Client: The target is the fungal monooxygenase nsrQ: MPAPAEVQAATLEKFIQGWAGWTPDGFLANWSEDCTQKTLPFSSGVPLRTRADTEKLFPVLMSLMSNFTLDIHNVVHDAPQGKAVIYALTKADTPFGPYRNEHAIFLWFNEIGDRVQKIEEMFDAVVMQEFLPKLDKYVADNKMQLGAKFS

The starting design is a 72-residue minibinder: MEDEDLSEEEEAEEMYEKMEDIMEEYLEENPGGRMAYRLAFLEFLIFYDDDDEDIDDIVDEFEEYLRRRFGR

Backbone model:
């Protein structure tokens, strides 16, 4: 039996607020310990990412993006099935130019409904294909600075 | 000071170019995997251990990493 709809809705709102706050701890606060993230489309071949993987990666990524804004376009909540979809637009500044993206994020709540247990995320692949080479080059050029931020 | 660091920057740039060439070979064989290869490259660039390693060894590690994740 799925968790109460109001519990799920509270978790969903906390997830959105944690995302908008743009800190690693805030982003992950509403993930369960066993939460996984899968990048869509499946044909992209991007491997499944665990909570632990995200804990290592996101401090780097978030440190490179300032003035982050999140604009929620639409939310569909299917409480009987314990899942929701968020459609959102993001913007940020980076050292190598402005960043913008568009996201469809599918979420599954845990049994209690107080955490997100599974995430499947589709974003604008054209944007990412143009953005990732710039990000790769920046990280390579600045490895020592970024490495110091990790410790 | 900065001039002495140019040889280290030149080695890092050479290492990056070699790794990008390897990744480009993967892209030529399977353009549909572009996002996956670029994200794998990013993750490697963030996390590789640069402590006292030769750039040729790091490039070899990257090639092995791609092979493990995507096959040849």
């Amino acid at each position: 039996m799925p968790a109460p709809a109001e519990v799920q809705a509270a978790t969903l709102e906390k997830f959105i607020q944690g995302w908008a706050g743009w800190t690693p701890d805030g982003f992950l606060a509403n993930w369960s310990e066993d939460c996984t993230q899968k990048t869509l489309p499946f044909s992209s071949g991007v491997p499944l990412r665990t909570r632990a993987d995200t804990e290592k990666l996101f401090p780097v990524l978030m440190s490179l993006m300032s003035n982050f804004t999140l604009d929620i376009h639409n939310v569909v909540h299917d409480a009987p099935q314990g899942k929701a979809v968020i459609y959102a637009l993001t913007k940020a500044d980076t050292p190598f130019g402005p960043y913008r993206n568009e996201h469809a994020i599918f979420l599954w709540f845990n049994e209690i409904g107080d955490r997100v247990q599974k995430i499947e995320e589709m974003f604008d692949a054209v944007v990412m294909q143009e953005f990732l080479p710039k990000l790769d080059k920046y990280v390579a050029d600045n490895k020592m600075q970024l490495g110091a931020k990790f410790s | 000071m900065e001039d002495e660091d140019l040889s280290e920057e030149e080695e890092a740039e050479e290492m990056y170019e070699k790794m990008e060439d390897i990744m480009e070979e993967y892209l030529e064989e399977n353009p549909g995997g572009r996002m996956a290869y670029r994200l794998a490259f990013l993750e490697f660039l963030i996390f590789y251990d640069d402590d006292d390693e030769d750039i040729d060894d790091i490039v070899d590690e990257f090639e092995e990493y791609l092979r493990r994740r995507f096959g040849r």

Where do they meet?

Consultant: Mostly along the binder's second helix. It lies against a helical stretch of the target from A125 to M144, and also reaches the target's strand residue F123, its G45 to P47 loop, and helical K56, L57 and V60. The structures here are models, so every effect on binding is a prediction too.

Client: The first step is R69L, in the binder's third helix. What happens?

Consultant: It is predicted to be neutral. R69 rests against the target's P47, which leucine only grazes. The binder's F70 picks up that proline, perhaps compensating. The starting sequence remains the working design.

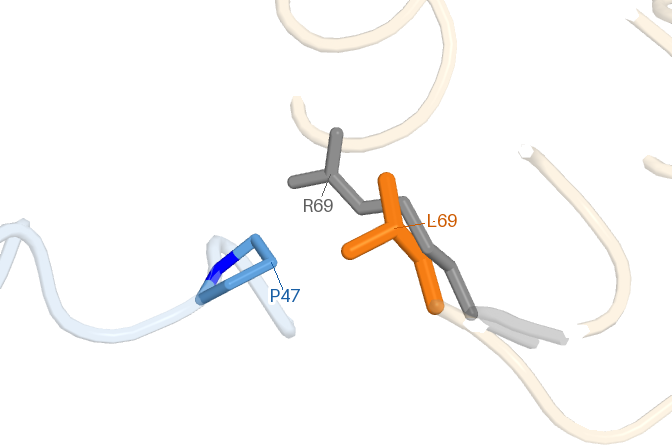
R69L near the target's P47, with the old side chain gray, the new one orange and target residues blue. These views use one predicted model apiece and draw its polar contacts as dashes; the discussion ignores those that don't recur across predictions.

Client: What about L42N, in the second helix?

Consultant: The prediction is strongly deleterious. Leucine nestles against the target's L135 and V139. Asparagine keeps L135 and hydrogen-bonds to the target's D136, but loses V139. That bond probably cannot repay the cost of putting a polar amide in a hydrophobic spot.

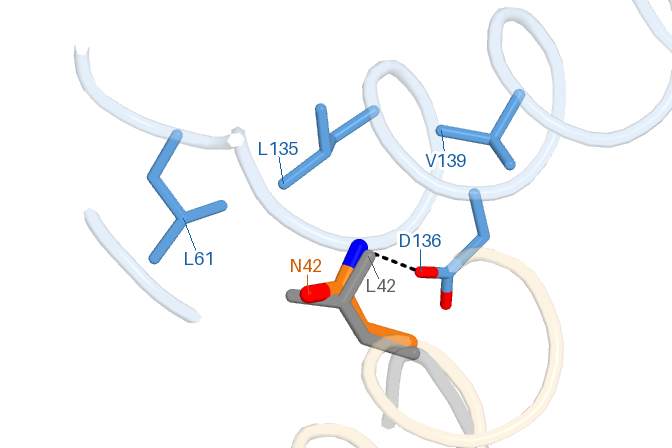
L42N with the target's L61, L135, D136 and V139.

Client: And R38A, a turn earlier?

Consultant: That is predicted to be deleterious. Arginine lays its long stem along the target's L132 and P133 and forms a salt bridge with D136. Alanine reaches only L132. Losing both the bridge and the coverage is the likely cost, though neighboring contacts shift too.

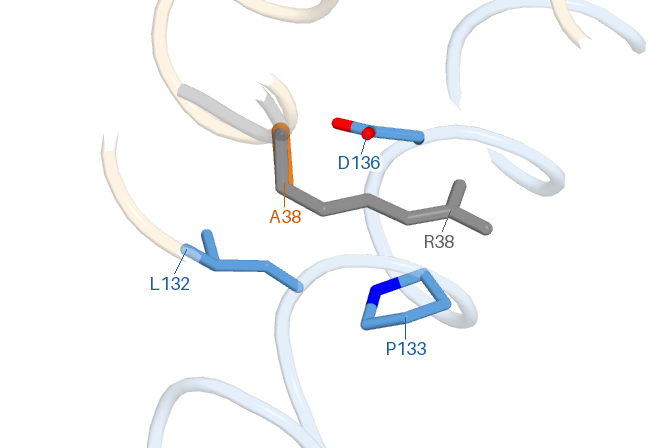
R38A with the target's L132, P133 and D136.

Client: How does F47R fare, at the end of that helix?

Consultant: It comes out deleterious in the prediction. The ring lies against the target's K56 and L57, while arginine leaves them for a salt bridge with the target's D53. The new charge pair seems a poor trade for that nonpolar contact.

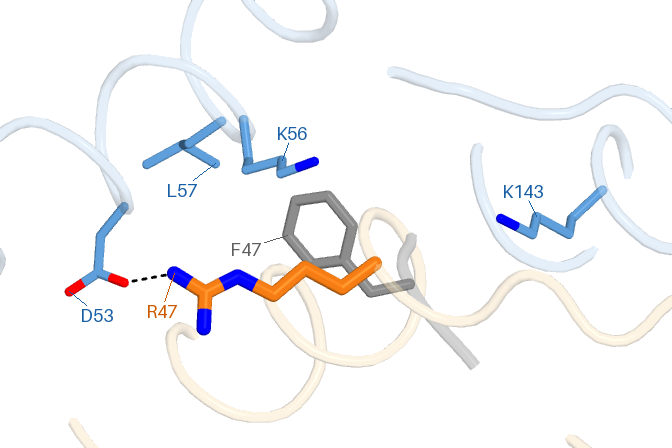
F47R with the target's D53, K56, L57 and K143.

Client: What does Y16H do in the first helix?

Consultant: A deleterious effect is predicted. Tyrosine spans the target's D136, K137 and A140, and histidine holds only the last two. The smaller ring may simply cover too little of the target helix.

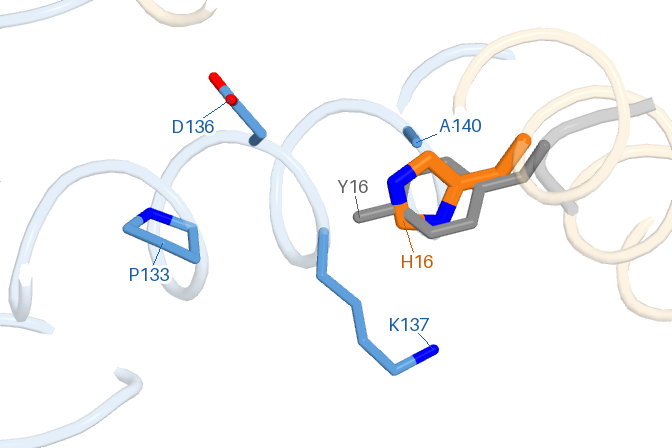
Y16H with the target's P133, D136, K137 and A140.

Client: Next is A36N, early in the second helix.

Consultant: This swap is predicted to be deleterious. Alanine sits against the target's G45 and V46. Asparagine keeps both and adds a hydrogen bond to the G45 backbone, yet farther along, the binder's I46 loses its backbone bond to the target's K143. Accommodating the amide may shift the helix.

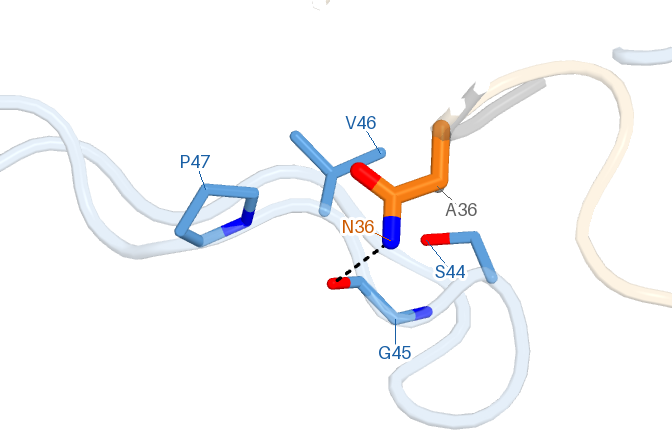
A36N with the target's S44, G45, V46 and P47.

Client: And its neighbor, with M35I?

Consultant: M35I is predicted to be beneficial, and it enters the working design. Methionine touches the target's V46, F123 and A125. Isoleucine gives up V46, keeps the others and adds Q129, while the binder's E43 gains contact with the target's L57. A compact, less flexible hydrophobic side chain plausibly settles better here.

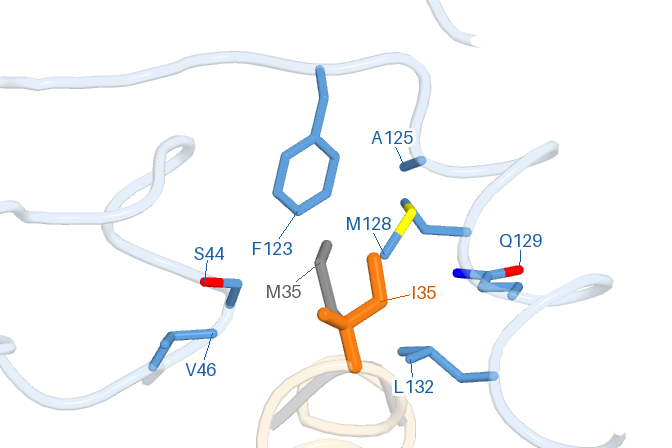
M35I with the target's S44, V46, F123, A125, M128, Q129 and L132.

Client: With I35 in place, what does A12L do?

Consultant: The predicted effect is neutral, so A12 stays. Neither side chain makes lasting contact with the target from this first-helix position, which probably leaves the extra bulk with little to do.

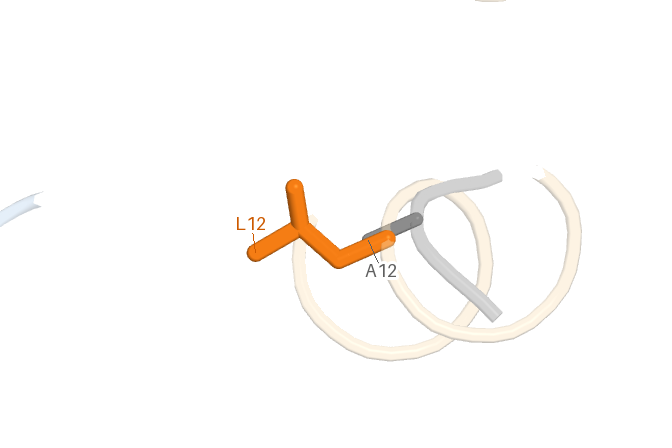
A12L, with no target residue near enough to be drawn.

Client: What about the same swap in the second helix, A36L?

Consultant: Also predicted to be neutral, and not kept. Leucine meets the target's G45 and V46 as alanine does, though the binder's I35 slips off the target's F123. Since leucine fits, asparagine's trouble here more likely comes from polarity than from size.

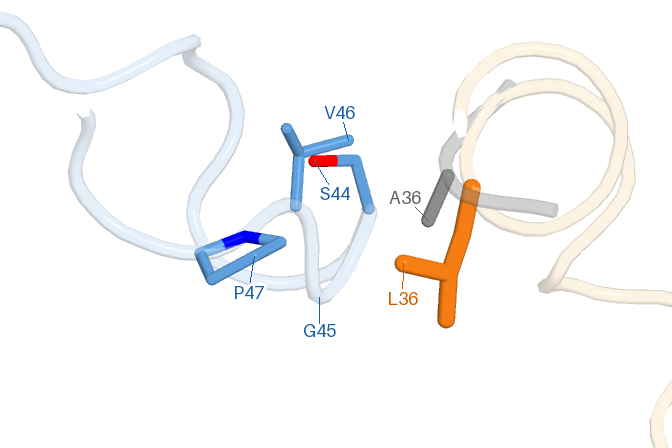
A36L with the target's S44, G45, V46 and P47.

Client: How does I35R compare?

Consultant: It is predicted to be severely deleterious. Arginine keeps the target's A125 and hydrogen-bonds to the backbone of its L40, but abandons F123 and Q129. The binder's I46 also loses its backbone bond to the target's K143. A long, charged side chain appears ill suited to this largely nonpolar patch.

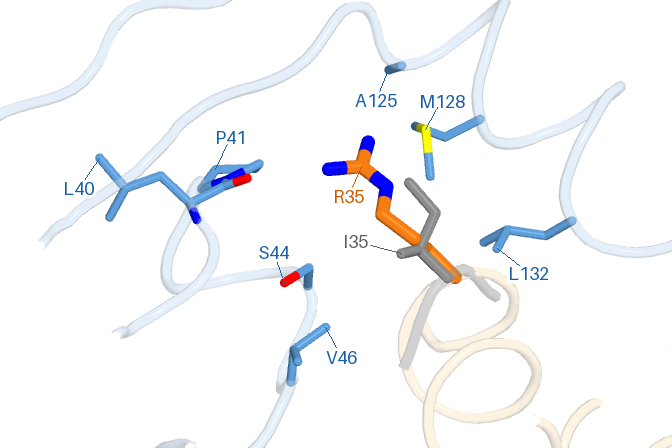
I35R with the target's L40, P41, S44, V46, A125, M128 and L132.

Client: And L42I?

Consultant: The prediction is deleterious by a wide margin. In the working design, leucine contacts the target's L135, D136 and V139, whereas isoleucine trades V139 for L132. Both swaps at this position lose V139, suggesting that leucine's reach matters as well as its hydrophobicity. Isoleucine branches closer to the backbone, so the same atoms fill a different space.

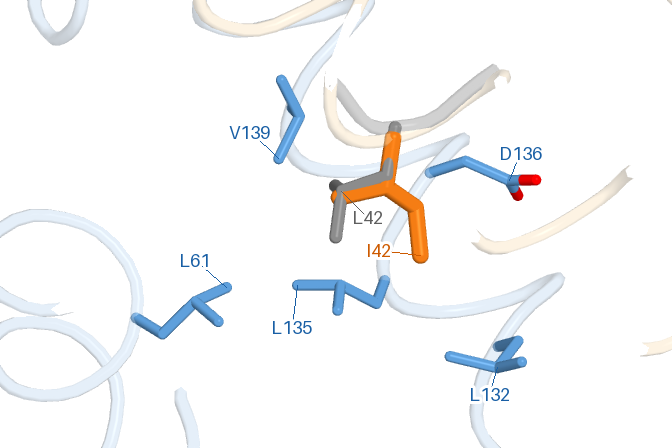
L42I with the target's L61, L132, L135, D136 and V139.

Client: What comes of L39Y, midway along that helix?

Consultant: A large deleterious effect is predicted. Tyrosine retains leucine's contacts with the target's V46 and L132 and adds F123. However, the binder's I35 loses F123, and its E43 loses the target's L57. The bulky ring may crowd its neighbors out of place.

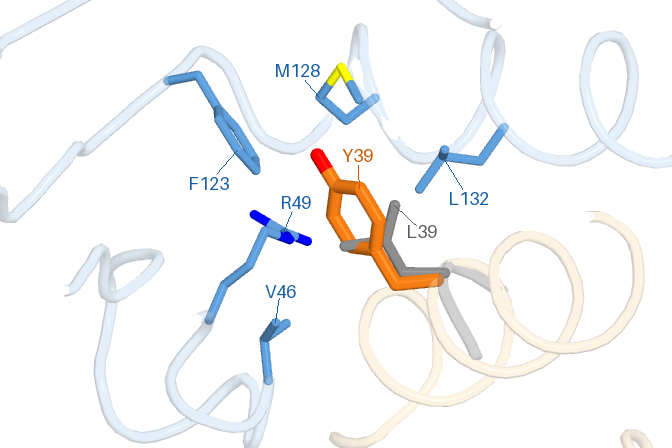
L39Y with the target's V46, R49, F123, M128 and L132.

Client: Back in the first helix, what about E13N?

Consultant: That is predicted to be neutral, so E13 remains. Glutamate forms a salt bridge with the target's K137 but also sits near its negatively charged D141. Asparagine hydrogen-bonds to K137 instead. Giving up an attraction and a repulsion together may roughly cancel.

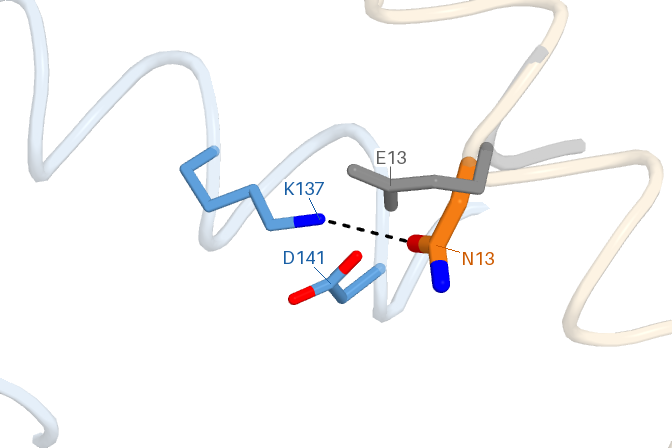
E13N with the target's K137 and D141.

Client: And Y48T, in the loop after the second helix?

Consultant: Deleterious, according to the prediction. Tyrosine leans on the target's K143 and also makes a backbone hydrogen bond to it. Threonine keeps the bond but loses the side-chain contact, and the binder's I46 loses its own bond to K143. The ring may help steady that lysine.

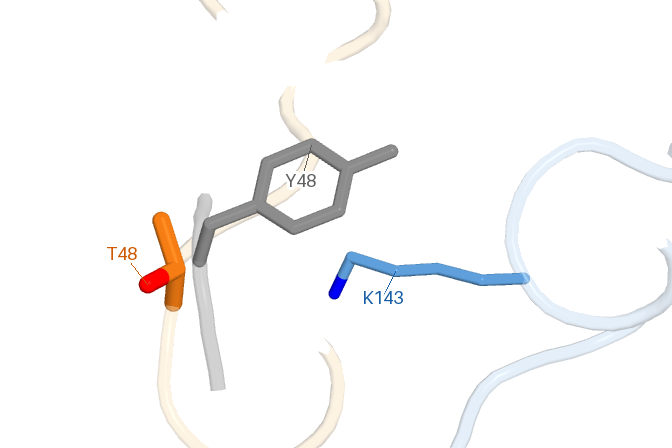
Y48T with the target's K143.

Client: What does F41H do in the second helix?

Consultant: It is predicted to be neutral, and the working design keeps F41. Both rings touch the target's D136, and histidine adds a hydrogen bond to it. The binder's Y16 gains one too, but its L45 loses contact with that aspartate. Gains and losses around the interface seem to balance.

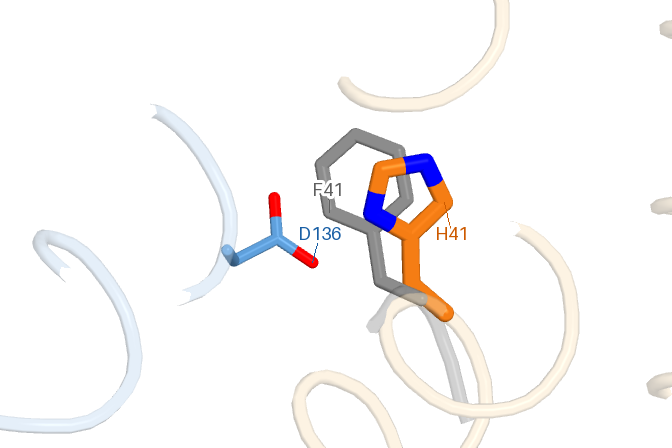
F41H with the target's D136.

Client: One turn along, how does L45I fare?

Consultant: The swap is predicted to be deleterious. Leucine touches the target's D136 and A140, with a backbone hydrogen bond to K143. Isoleucine preserves the bond and A140 but loses D136. Its shape probably fits less well, and its early branching is also less favorable in a helix.

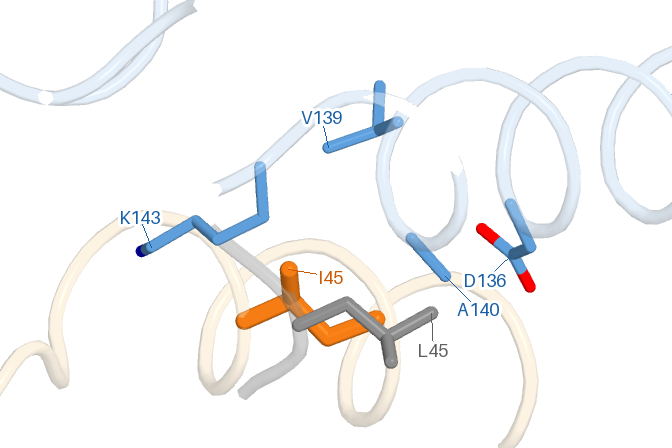
L45I with the target's D136, V139, A140 and K143.

Client: And I46T beside it?

Consultant: Here too the prediction is deleterious. Isoleucine contacts the target's V60 and makes a backbone hydrogen bond to its K143. Threonine keeps V60 and gains the target's L57, but the bond disappears. A smaller, more polar side chain may seat this end of the helix differently.

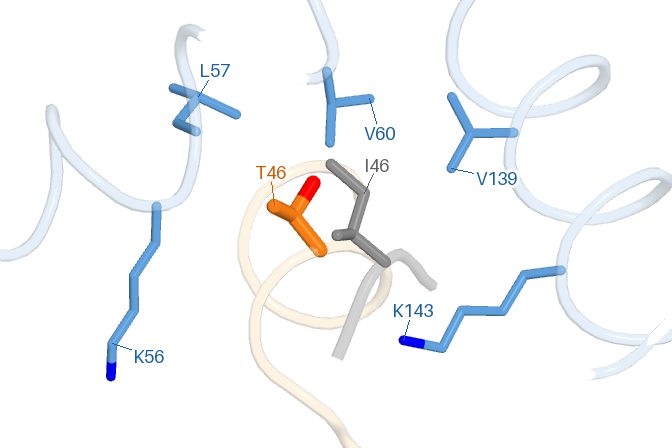
I46T with the target's K56, L57, V60, V139 and K143.

Client: What about G33Q, in the loop before the second helix?

Consultant: It is predicted to be beneficial and joins I35 in the working design. Glycine hardly reaches the target's S44, while glutamine lies against it. The added contact with a polar neighbor probably helps, and replacing glycine may also make the loop less floppy.

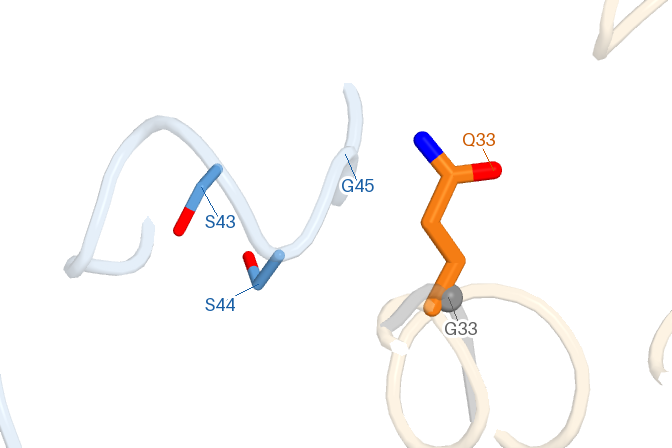
G33Q with the target's S43, S44 and G45.

Client: On that background, what does L39E do?

Consultant: The outcome is predicted to be neutral, so L39 stays. Glutamate loses the target's V46 and keeps L132, but forms a salt bridge with the target's R49, as does the binder's E43. Those pairings may offset the lost hydrophobic contact. Set beside tyrosine, this suggests the position tolerates a suitably paired charge better than bulk.

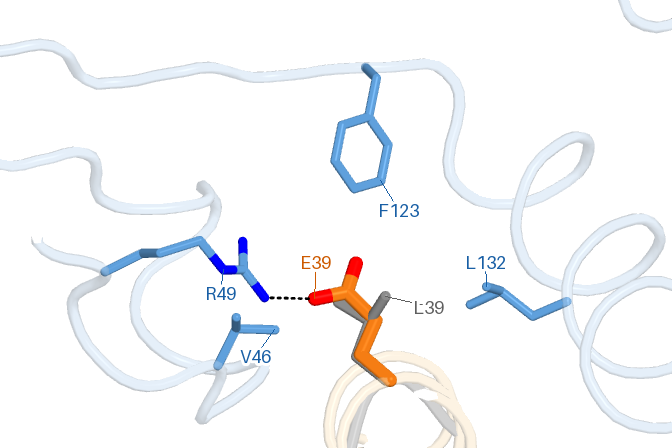
L39E with the target's V46, R49, F123 and L132.

Client: Which design is best overall?

Consultant: The one carrying M35I and G33Q. It is predicted to bind better than the start, and its interface is modeled with confidence.

Its sequence is: MEDEDLSEEEEAEEMYEKMEDIMEEYLEENPGQRIAYRLAFLEFLIFYDDDDEDIDDIVDEFEEYLRRRFGR

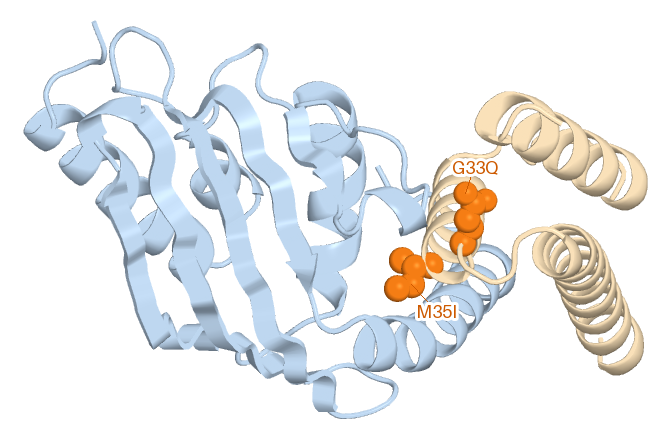
The final complex, with the target pale blue, the binder pale orange and the side chains that differ from the start as orange spheres.

Client: So what does this target want from a binder?

Consultant: The predictions favor a helix with closely fitted hydrophobic side chains. The binder's most sensitive positions are 42, with leucine reaching the target's L135 and V139, 35, with isoleucine against F123 and A125, and 39, with leucine or a glutamate paired to R49. They also favor the binder's R38 bridging to the target's D136, L45 and I46 at the helix's far end, and aromatic rings at 16, 47 and 48, with backbone bonds to the target's K143 intact. Glutamine at binder position 33 adds useful contact with the target's S44, while 12, 13, 41 and 69 tolerate the swaps tried.

The predictions argue against isoleucine at binder positions 42 and 45, asparagine at 36 and 42, arginine at 35 and 47, and tyrosine at 39. On this surface, they give little reward for a new hydrogen bond or salt bridge that costs a good nonpolar fit.